The target was the EngB-type G domain of the Arabidopsis thaliana GTP-binding protein At2g22870. The site was a proline-rich loop, the strand following it and the helices nearby, and the binder was a nanobody (VHH).

Target sequence: DRPEIAILGRSNVGKSSLINCLVRKKEVALTSKKPGKTQLINHFLVNKSWYIVDLPGYGFAKVSDAAKTDWSAFTKGYFLNRDSLVCVLLLIDASVPPQKIDLDCANWLGRNNVPMTFVFTKCDKMKATKGKRPDENIKAFQQIIRENFKVHPPWILTSSVSGLGRDELLLHMSQLRNY

Starting nanobody: EVQLLESGGGEVQPGGSLRLSCAASGFTISSSQMSWYRQAPGKQREWVSEIDRYGITLYAESVKGRFTISRDNAKNTLYLQMSSLRAEDTAVYYCAKIIYYGGRQPELHWGQGTLVTVKP

A model of the two together, with the target as the first chain:
């Protein structure tokens, strides 16, 4: 019944750190879903009002694309069939150039009309001038995404190290669930 | 109520310059993702440029290097500086605010448009 905001991203993008930053004190309201045979889906209750849903990351594994296929099919089924899903926070590592697997994920979400927000992680490595301008990696990513979207998805810059963007992200999520 | 009012259009010779303005009311432009679109006669409306709340600017390939998007937060006004204008830039130019919803795709709130004509 409560609105859900899912968090998704490539392995090692900083998803767990972001969740800990958002939820504080590592409080967890677990709701086990049948995730297939090898995955659990954690739900973190926020303000007694809505859930953050910690979906399994999409792997960047050279060795076993077949195993990733089963995991991806489960995640895709969640996105296409979950009526309480309000938005996907797609985490993008701002410290590296645009990655094809991230772009493919974003494009898939867009083609299937799954609402999404880009959350750029590790933005603390940006130049010190003004502190808020993203580096060339973020701009390159957004320019590529813009070519494939009629209306650009929203985006937020974050750093779990410095706390950048935490309050902005919480505000964004509250506004999404209210509309 | 969100309102957008474009101005600054007119006739110009090839190679000329114009600055379009979009006065916004009902919201704060500096905390929003704002865009310019254009629609040439007989064609679909196409994206031109956008600026987000962080000041990151993006441009369609056809205008990159010739157009500059900016804003004046004190005046709550969005601008599009157009230089090196070409006949194919002739269009009605629209300011747009992106509106985000939970559970569905974002929508655009449009201004009424301002006509730019580049003489052949």
């Amino acid at each position: 019944d409560r609105p859900e905001i899912a968090i998704l991203g490539r392995s090692n993008v900083g998803k767990s750190s972001l969740i800990n930053c958002l939820v504080r004190k590592k409080e967890v309201a677990l709701t086990s879903k049948k995730p297939g045979k090898t995955q659990l889906i954690n739900h973190f209750l926020v303000n007694k009002s809505w859930y953050i849903v910690d979906l399994p990351g999409y792997g960047f594994a050279k060795v076993s694309d077949a195993a990733k296929t089963d995991w991806s099919a489960f995640t895709k089924g969640y996105f296409l069939n979950r009526d309480s899903l309000v938005c996907v926070l797609l985490l993008i590592d701002a410290s590296v150039p645009p990655q094809k697997i991230d772009l493919d994920c974003a494009n898939w979400l867009g083609r299937n009309n799954v609402p999404m927000t880009f959350v750029f992680t590790k933005c603390d490595k940006m130049k010190a001038t003004k502190g808020k301008r993203p580096d060339e990696n973020i701009k390159a990513f957004q320019q590529i995404i813009r070519e494939n979207f009629k209306v650009h998805p929203p985006w937020i810059l974050t750093s779990s190290v410095s706390g950048l963007g935490r309050d902005e992200l919480l505000l964004h999520m509250s506004q999404l669930r209210n509309y | 109520e969100v309102q957008l009012l474009e101005s600054g259009g007119g006739e110009v010779q090839p190679g000329g310059s114009l600055r379009l303005s979009c006065a916004a009311s009902g919201f704060t432009i500096s905390s929003s993702q704002m865009s310019w679109y254009r629609q040439a006669p007989g064609k679909q409306r196409e994206w031109v440029s956008e600026i987000d709340r962080y000041g990151i600017t993006l441009y369609a390939e056809s205008v990159k290097g010739r157009f500059t998007i900016s804003r004046d937060n004190a005046k709550n006004t969005l601008y599009l500086q157009m230089s090196s204008l070409r006949a194919e830039d002739t269009a009605v130019y629209y300011c747009a605010k992106i509106i985000y919803y939970g559970g569905r795709q974002p929508e655009l709130h449009w201004g009424q448009g301002t006509l730019v004509t580049v003489k052949p």

All structures and binding outcomes here came from computational prediction, and none was measured. Numbering is sequential along each chain, not an antibody scheme. Each mutant was built on and compared with the template, meaning the best design so far.

## Mutant 1: Y101R

Tyr101 in the binder's CDR3 only grazed target Leu176 and Tyr179. Predicted binding was about the same with arginine, so the template stayed. Arg101 brushed the same pair, suggesting that neither side chain contributed much.

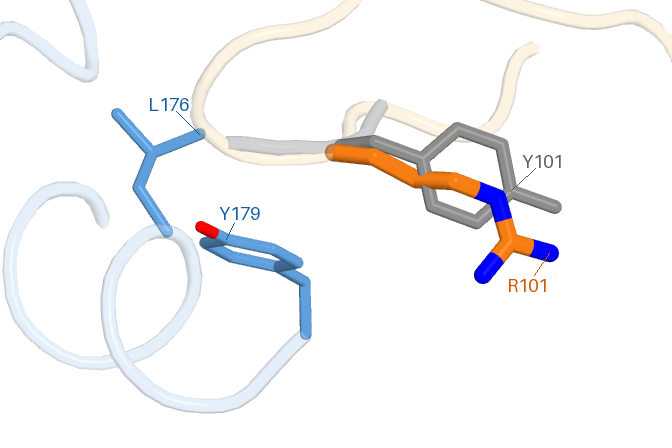
Y101R is shown with the old side chain gray, the new one orange, and target Leu176 and Tyr179 blue. Throughout, dashed lines are the polar contacts of just the one model drawn; the text counts only contacts that most of the models share.

## Mutant 2: Q33L + G103A

Gln33 in CDR1 lightly touched target His152 through Trp155, and Gly103 in CDR3 made a backbone hydrogen bond with target Val86. The pair scored above the template and replaced it. Leu33 packed against target Trp155, while Ala103 had no steady contact. A nonpolar side chain plausibly suited the indole ring, but neither mutation was tested alone.

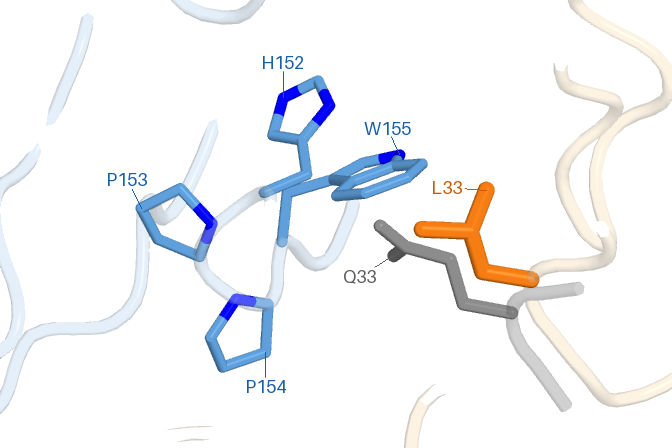
Q33L is shown with target His152 through Trp155.

## Mutant 3: Y101R

In the new template, Tyr101 hydrogen-bonded to target His172 and Gln175 and rested against Leu176 and Tyr179. The mutant scored about level and was not kept. Arg101 merely skimmed target Tyr179, so the tyrosine's contacts were apparently dispensable, or offset by Ala103 settling against target Val86 and Pro115.

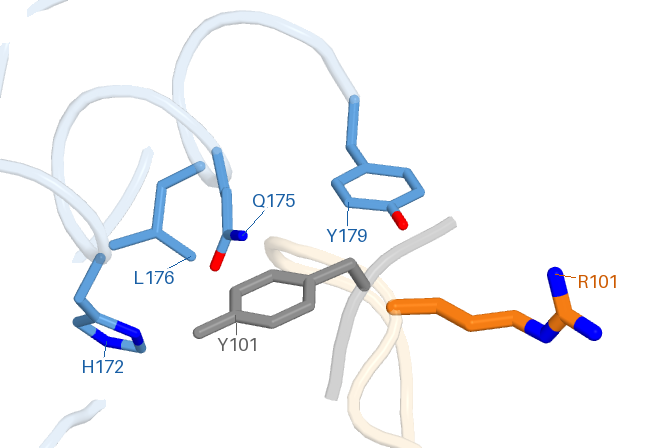
Y101R is shown with target His172, Gln175, Leu176 and Tyr179.

## Mutant 4: G102V

Gly102 in CDR3 scarcely reached target Tyr179. Valine was predicted to weaken binding, although it packed against target Leu176 and Tyr179. A beta-branched residue may have restricted a loop shape that glycine adopted easily.

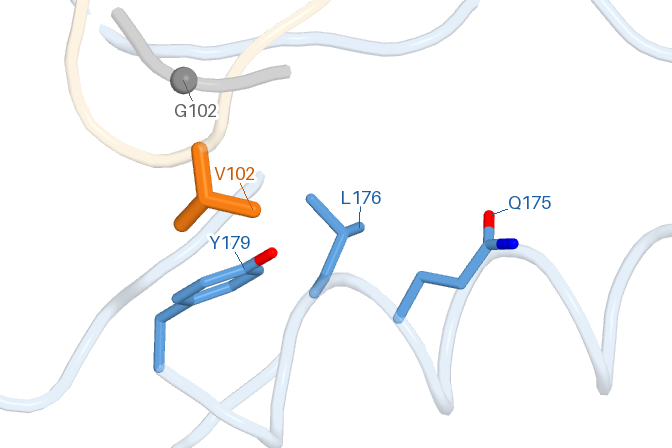
G102V is shown with target Gln175, Leu176 and Tyr179, the old binder laid onto the new pose.

## Mutant 5: Y100W + Y101R

Tyr100 in CDR3 hydrogen-bonded to the target's His152 backbone and lay on Pro153 and Pro154, while Tyr101 held the target's His172 to Tyr179 patch. Predicted binding hardly changed, and the template stayed. Trp100 kept the hydrogen bond and spread onto target His152 and Trp155, whereas Arg101 gave up most of its patch.

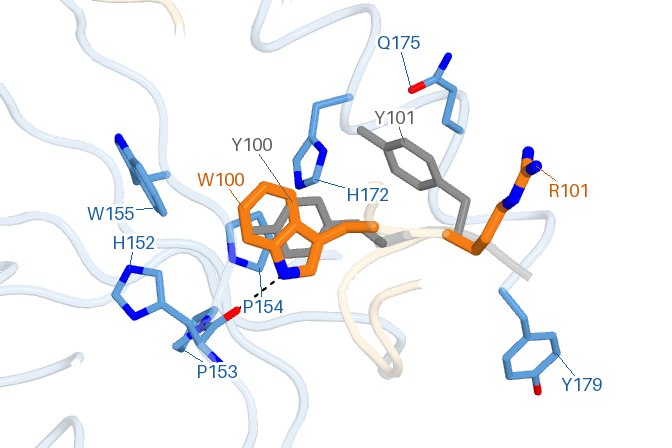
Y100W + Y101R is shown with target His152 through Trp155, His172, Gln175 and Tyr179.

## Mutant 6: I29F + Y101R

Ile29 in CDR1 had no steady target contact, and Tyr101 bonded to target His172 and Gln175. The calculation disfavored this pair. Neither new residue held the target. Since Y101R alone had been neutral, Phe29 was the likelier cause, though the contacts did not show why.

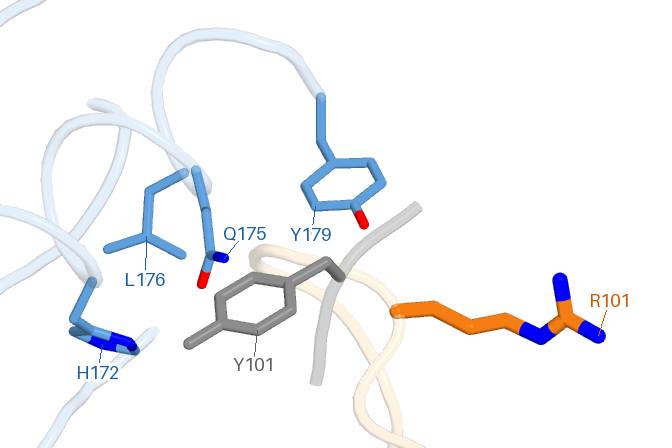
Y101R is shown with target His172, Gln175, Leu176 and Tyr179.

## Mutant 7: I29F + I98A + Y101R

The same pair was joined by a mutation of CDR3 Ile98, which packed against target Val151. Predicted binding was stronger, and all three mutations entered the template. Ala98 only brushed target Val151, while binder Tyr37 gained a hydrogen bond to the target's Lys150 backbone. I98A alone separated this mutant from the previous one, so it made the difference, perhaps by giving neighboring residues room to settle.

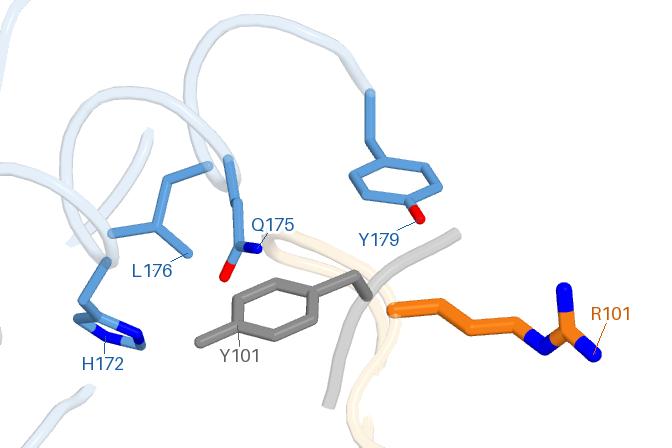
Y101R is shown with target His172, Gln175, Leu176 and Tyr179.

## Mutant 8: Y100W

Tyr100 still lay on target Pro153 and Pro154 and bonded to the His152 backbone. Tryptophan scored slightly above the template and was carried forward. It preserved the bond and covered target His152 through Trp155, and Ala103 gained a backbone hydrogen bond with target Met116. The broader ring probably suited the prolines, though no benefit had shown in mutant 5.

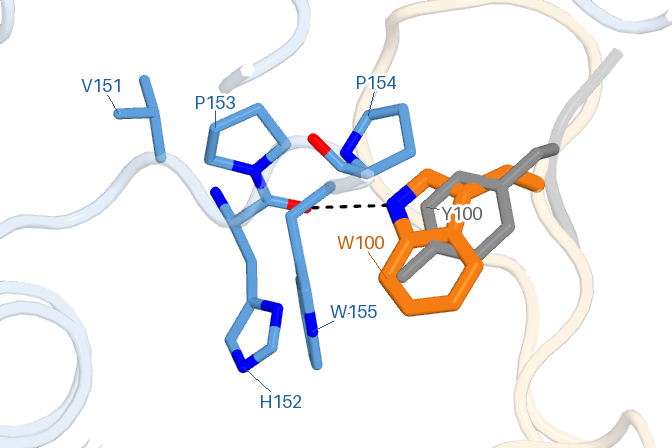
Y100W is shown with target Val151 through Trp155.

## Mutant 9: L108Y

Leu108, late in CDR3, made no lasting target contact. The calculation was indifferent to tyrosine, so leucine stayed. Tyr108 hydrogen-bonded to target His152, which may simply have replaced bonds to water.

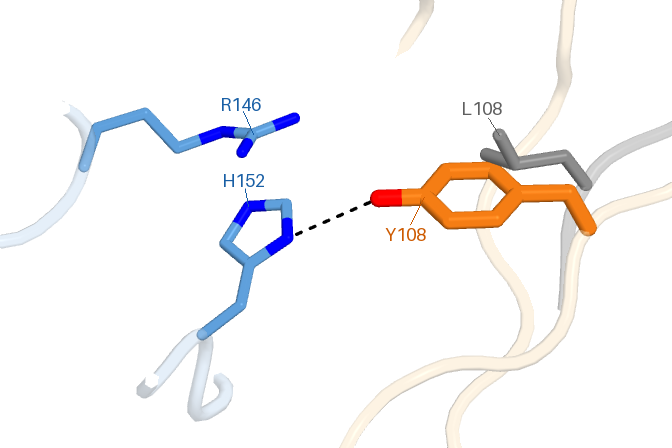
L108Y is shown with target Arg146 and His152.

## Mutant 10: F29I + W100Y + A103G

Phe29 was off the interface, Trp100 covered target His152 through Trp155, and Ala103 nestled among target Cys87, Pro115, Met116 and Pro154. This triple reversion scored about level with the template, which was retained. Tyr100 covered less and Gly103 made only glancing contacts, so restoring Ile29 may have offset those losses.

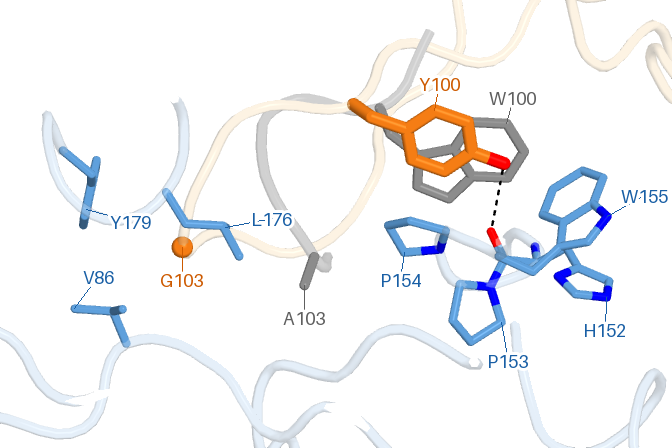
W100Y + A103G is shown with target Val86, His152 through Trp155, Leu176 and Tyr179.

## Mutant 11: W100Y + A103G

Trp100, on the target's prolines, and Ala103, bonded to target Met116, were reverted with Phe29 left in place. This mutant was expected to be a weaker binder. The pose shifted, and Gly103 bonded to the target's Val86 backbone instead. Only position 29 differed from mutant 10, again suggesting an indirect advantage for isoleucine.

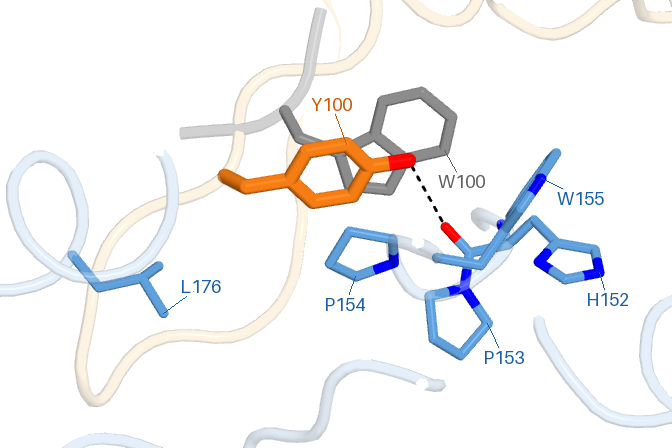
W100Y is shown with target His152 through Trp155 and Leu176.

## Mutant 12: D52W + R101M

Asp52 in CDR2 hydrogen-bonded to and packed against target Trp155, and Arg101 leaned on target Tyr179. Predicted binding was far weaker. Met101 kept its contact, while Trp52 pressed against target Ile138, Gln142 and Trp155 without the hydrogen bond. Binder Arg53 and Tyr54 lost their polar links to target Glu168, so bulk at position 52 probably disturbed the CDR2 network.

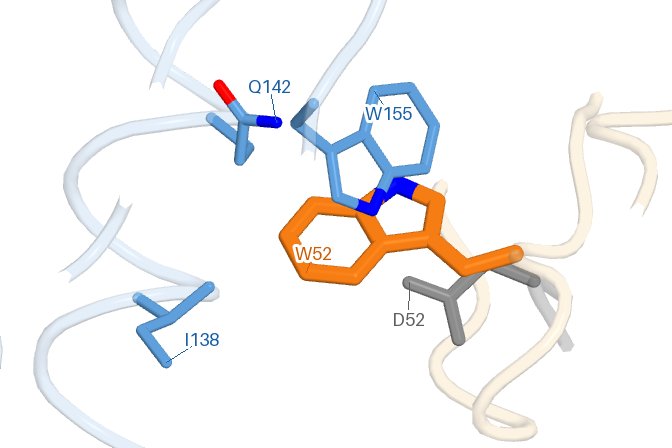
D52W is shown with target Ile138, Gln142 and Trp155.

## Mutant 13: I56E + L58S

Both CDR2 residues lay along a target helix, Ile56 against its Ile138 and Lys139, and Leu58 against its Lys139, Gln142, Gln143 and Arg146. The mutant scored far below the template. It could not be placed reliably, so no new contacts could be read. Losing nonpolar cover over the helix was a plausible cause.

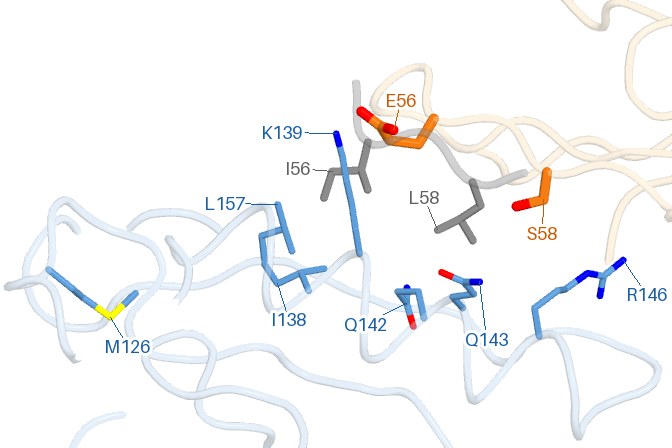
I56E + L58S is shown with target residues including Ile138, Lys139, Gln142, Gln143 and Arg146.

## Mutant 14: T57M + R104Y

Thr57 in CDR2 grazed target Lys139, and Arg104 in CDR3 rested on target Pro115. Predicted binding was essentially unchanged, and neither mutation was kept. Each new side chain repeated its predecessor's contact, suggesting tolerant positions.

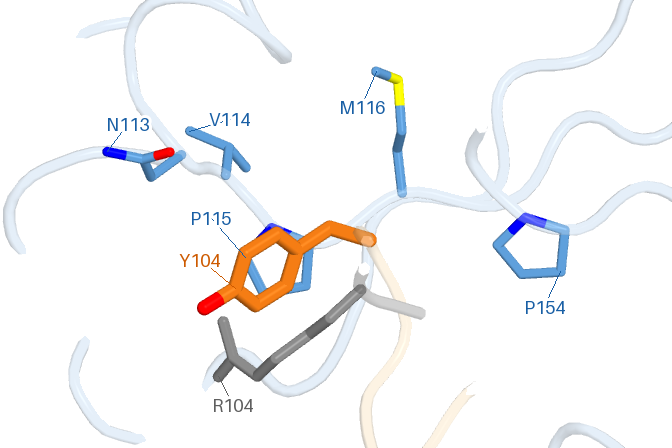
R104Y is shown with target Asn113 through Met116 and Pro154.

## Mutant 15: R53Y + Y59D + W100Y

Arg53 in CDR2 formed a salt bridge with target Glu168 and bonded to the Trp155 backbone. Tyr59 bonded through its backbone to target Gln143, and Trp100 covered the target's prolines. The calculation strongly disfavored the combination. The pose shifted, and although those backbone bonds survived, the salt bridge vanished along with Tyr54's bond to target Glu168. The lost positive charge was a likely contributor, but was not isolated.

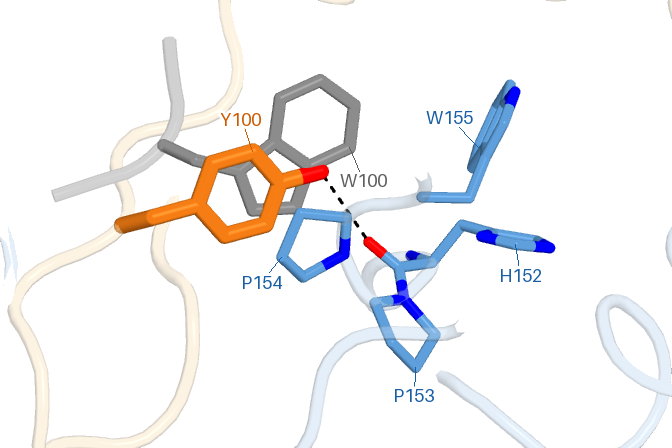
W100Y is shown with target His152 through Trp155.

## Mutant 16: R53K + W100Y + A103G

Arg53 held target Glu168 and Trp155, Trp100 the target's prolines, and Ala103 target Met116. These mutations were predicted to weaken binding. In a shifted pose, Lys53 kept the salt bridge but lost the bond to the target's Trp155 backbone. The other two mutations had already been disfavored together, leaving lysine's share unclear.

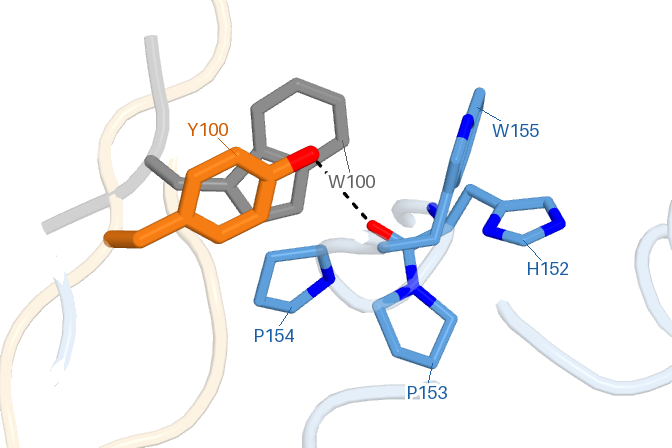
W100Y is shown with target His152 through Trp155.

## Mutant 17: W100M + P106T

Trp100 spanned target His152 through Trp155, and Pro106 in CDR3 sat against target His152. The result was expected to be a much weaker binder. Met100 retained only target Pro154, with no hydrogen bond, and Thr106 just skimmed target Val151 and His152. Losing the aromatic face, the proline's rigidity or both could have been responsible.

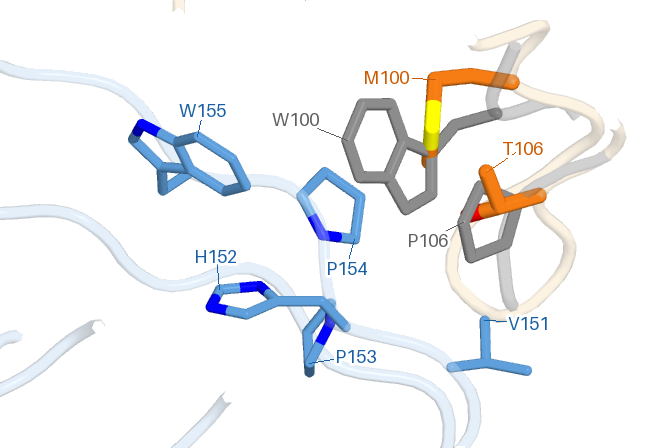
W100M + P106T is shown with target Val151 through Trp155.

## Mutant 18: R53K + Q105N

Arg53 linked target Glu168 and Trp155, while Gln105 in CDR3 bonded to the target's Lys150 and His152 backbones and touched Val151. This pair scored far below the template. Lys53 kept the salt bridge and Asn105 the packing, but both lost their bonds to the target backbone, as did Trp100. Lysine lacks arginine's forked donor group and asparagine is shorter than glutamine, so shape and reach probably mattered.

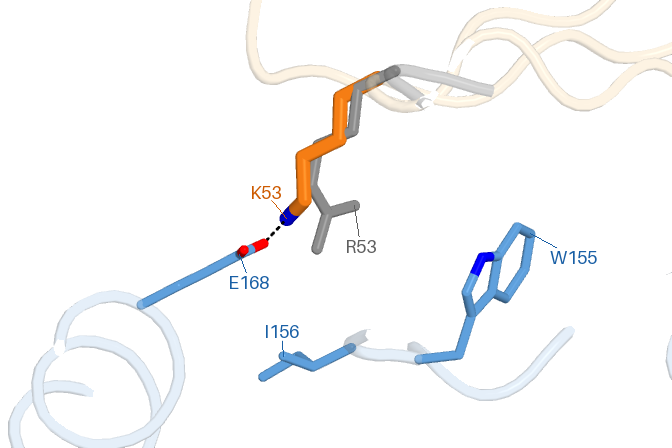
R53K is shown with target Trp155, Ile156 and Glu168.

## Mutant 19: Y54V + G102F + R104Y

Tyr54 in CDR2 packed against target Trp155 and Leu157 and bonded to Glu168 and the Leu157 backbone. Gly102 grazed target Pro154, Leu176 and Tyr179, and Arg104 lay on target Pro115. Predicted binding was much weaker, and no trustworthy pose emerged. R104Y had been tolerated in mutant 14, which pointed toward the loss of Tyr54, bulk at position 102, or both.

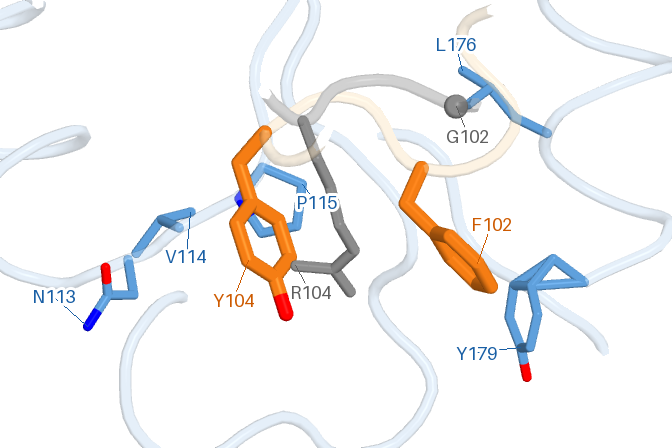
G102F + R104Y is shown with target Asn113 through Pro115, Leu176 and Tyr179.

## The overall best design

Mutant 8, carrying I29F + Q33L + I98A + Y100W + Y101R + G103A, was the best design, and its predicted binding was far stronger than that of the starting nanobody.

Final sequence: EVQLLESGGGEVQPGGSLRLSCAASGFTFSSSLMSWYRQAPGKQREWVSEIDRYGITLYAESVKGRFTISRDNAKNTLYLQMSSLRAEDTAVYYCAKAIWRGARQPELHWGQGTLVTVKP

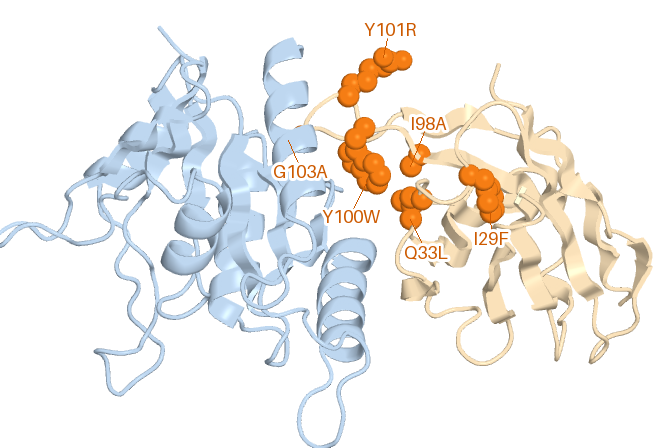
The final complex is shown with the target pale blue, the binder pale orange and the mutated side chains as orange spheres.

## What the predictions favored

The predictions favored a precise polar network in CDR2: a small Asp52 bonded to target Trp155, Arg53 reaching both target Glu168 and the strand backbone, and Tyr54 combining packing with hydrogen bonds. Nonpolar Ile56 and Leu58 covered the adjacent target helix. Binder Tyr37, Trp47 and Glu50 surrounded target Arg146 but were never varied.

Around the target's prolines and Trp155, the favored binder had a hydrogen-bonding aromatic at 100, with tryptophan slightly ahead, plus leucine at 33, small alanines at 98 and 103, and the original Gln105 and Pro106. Binder positions 57, 101, 104 and 108 tolerated change, and Phe29 appeared to be a passenger or a liability.

The calculations argued against bulk at binder positions 52 and 102, polar replacements at 56 and 58, and even conservative swaps at 53 and 105, although most of this evidence came from combined mutations. Extra contacts alone were often not enough, and the favored designs kept the CDR2 network intact while fitting closely over the target's prolines.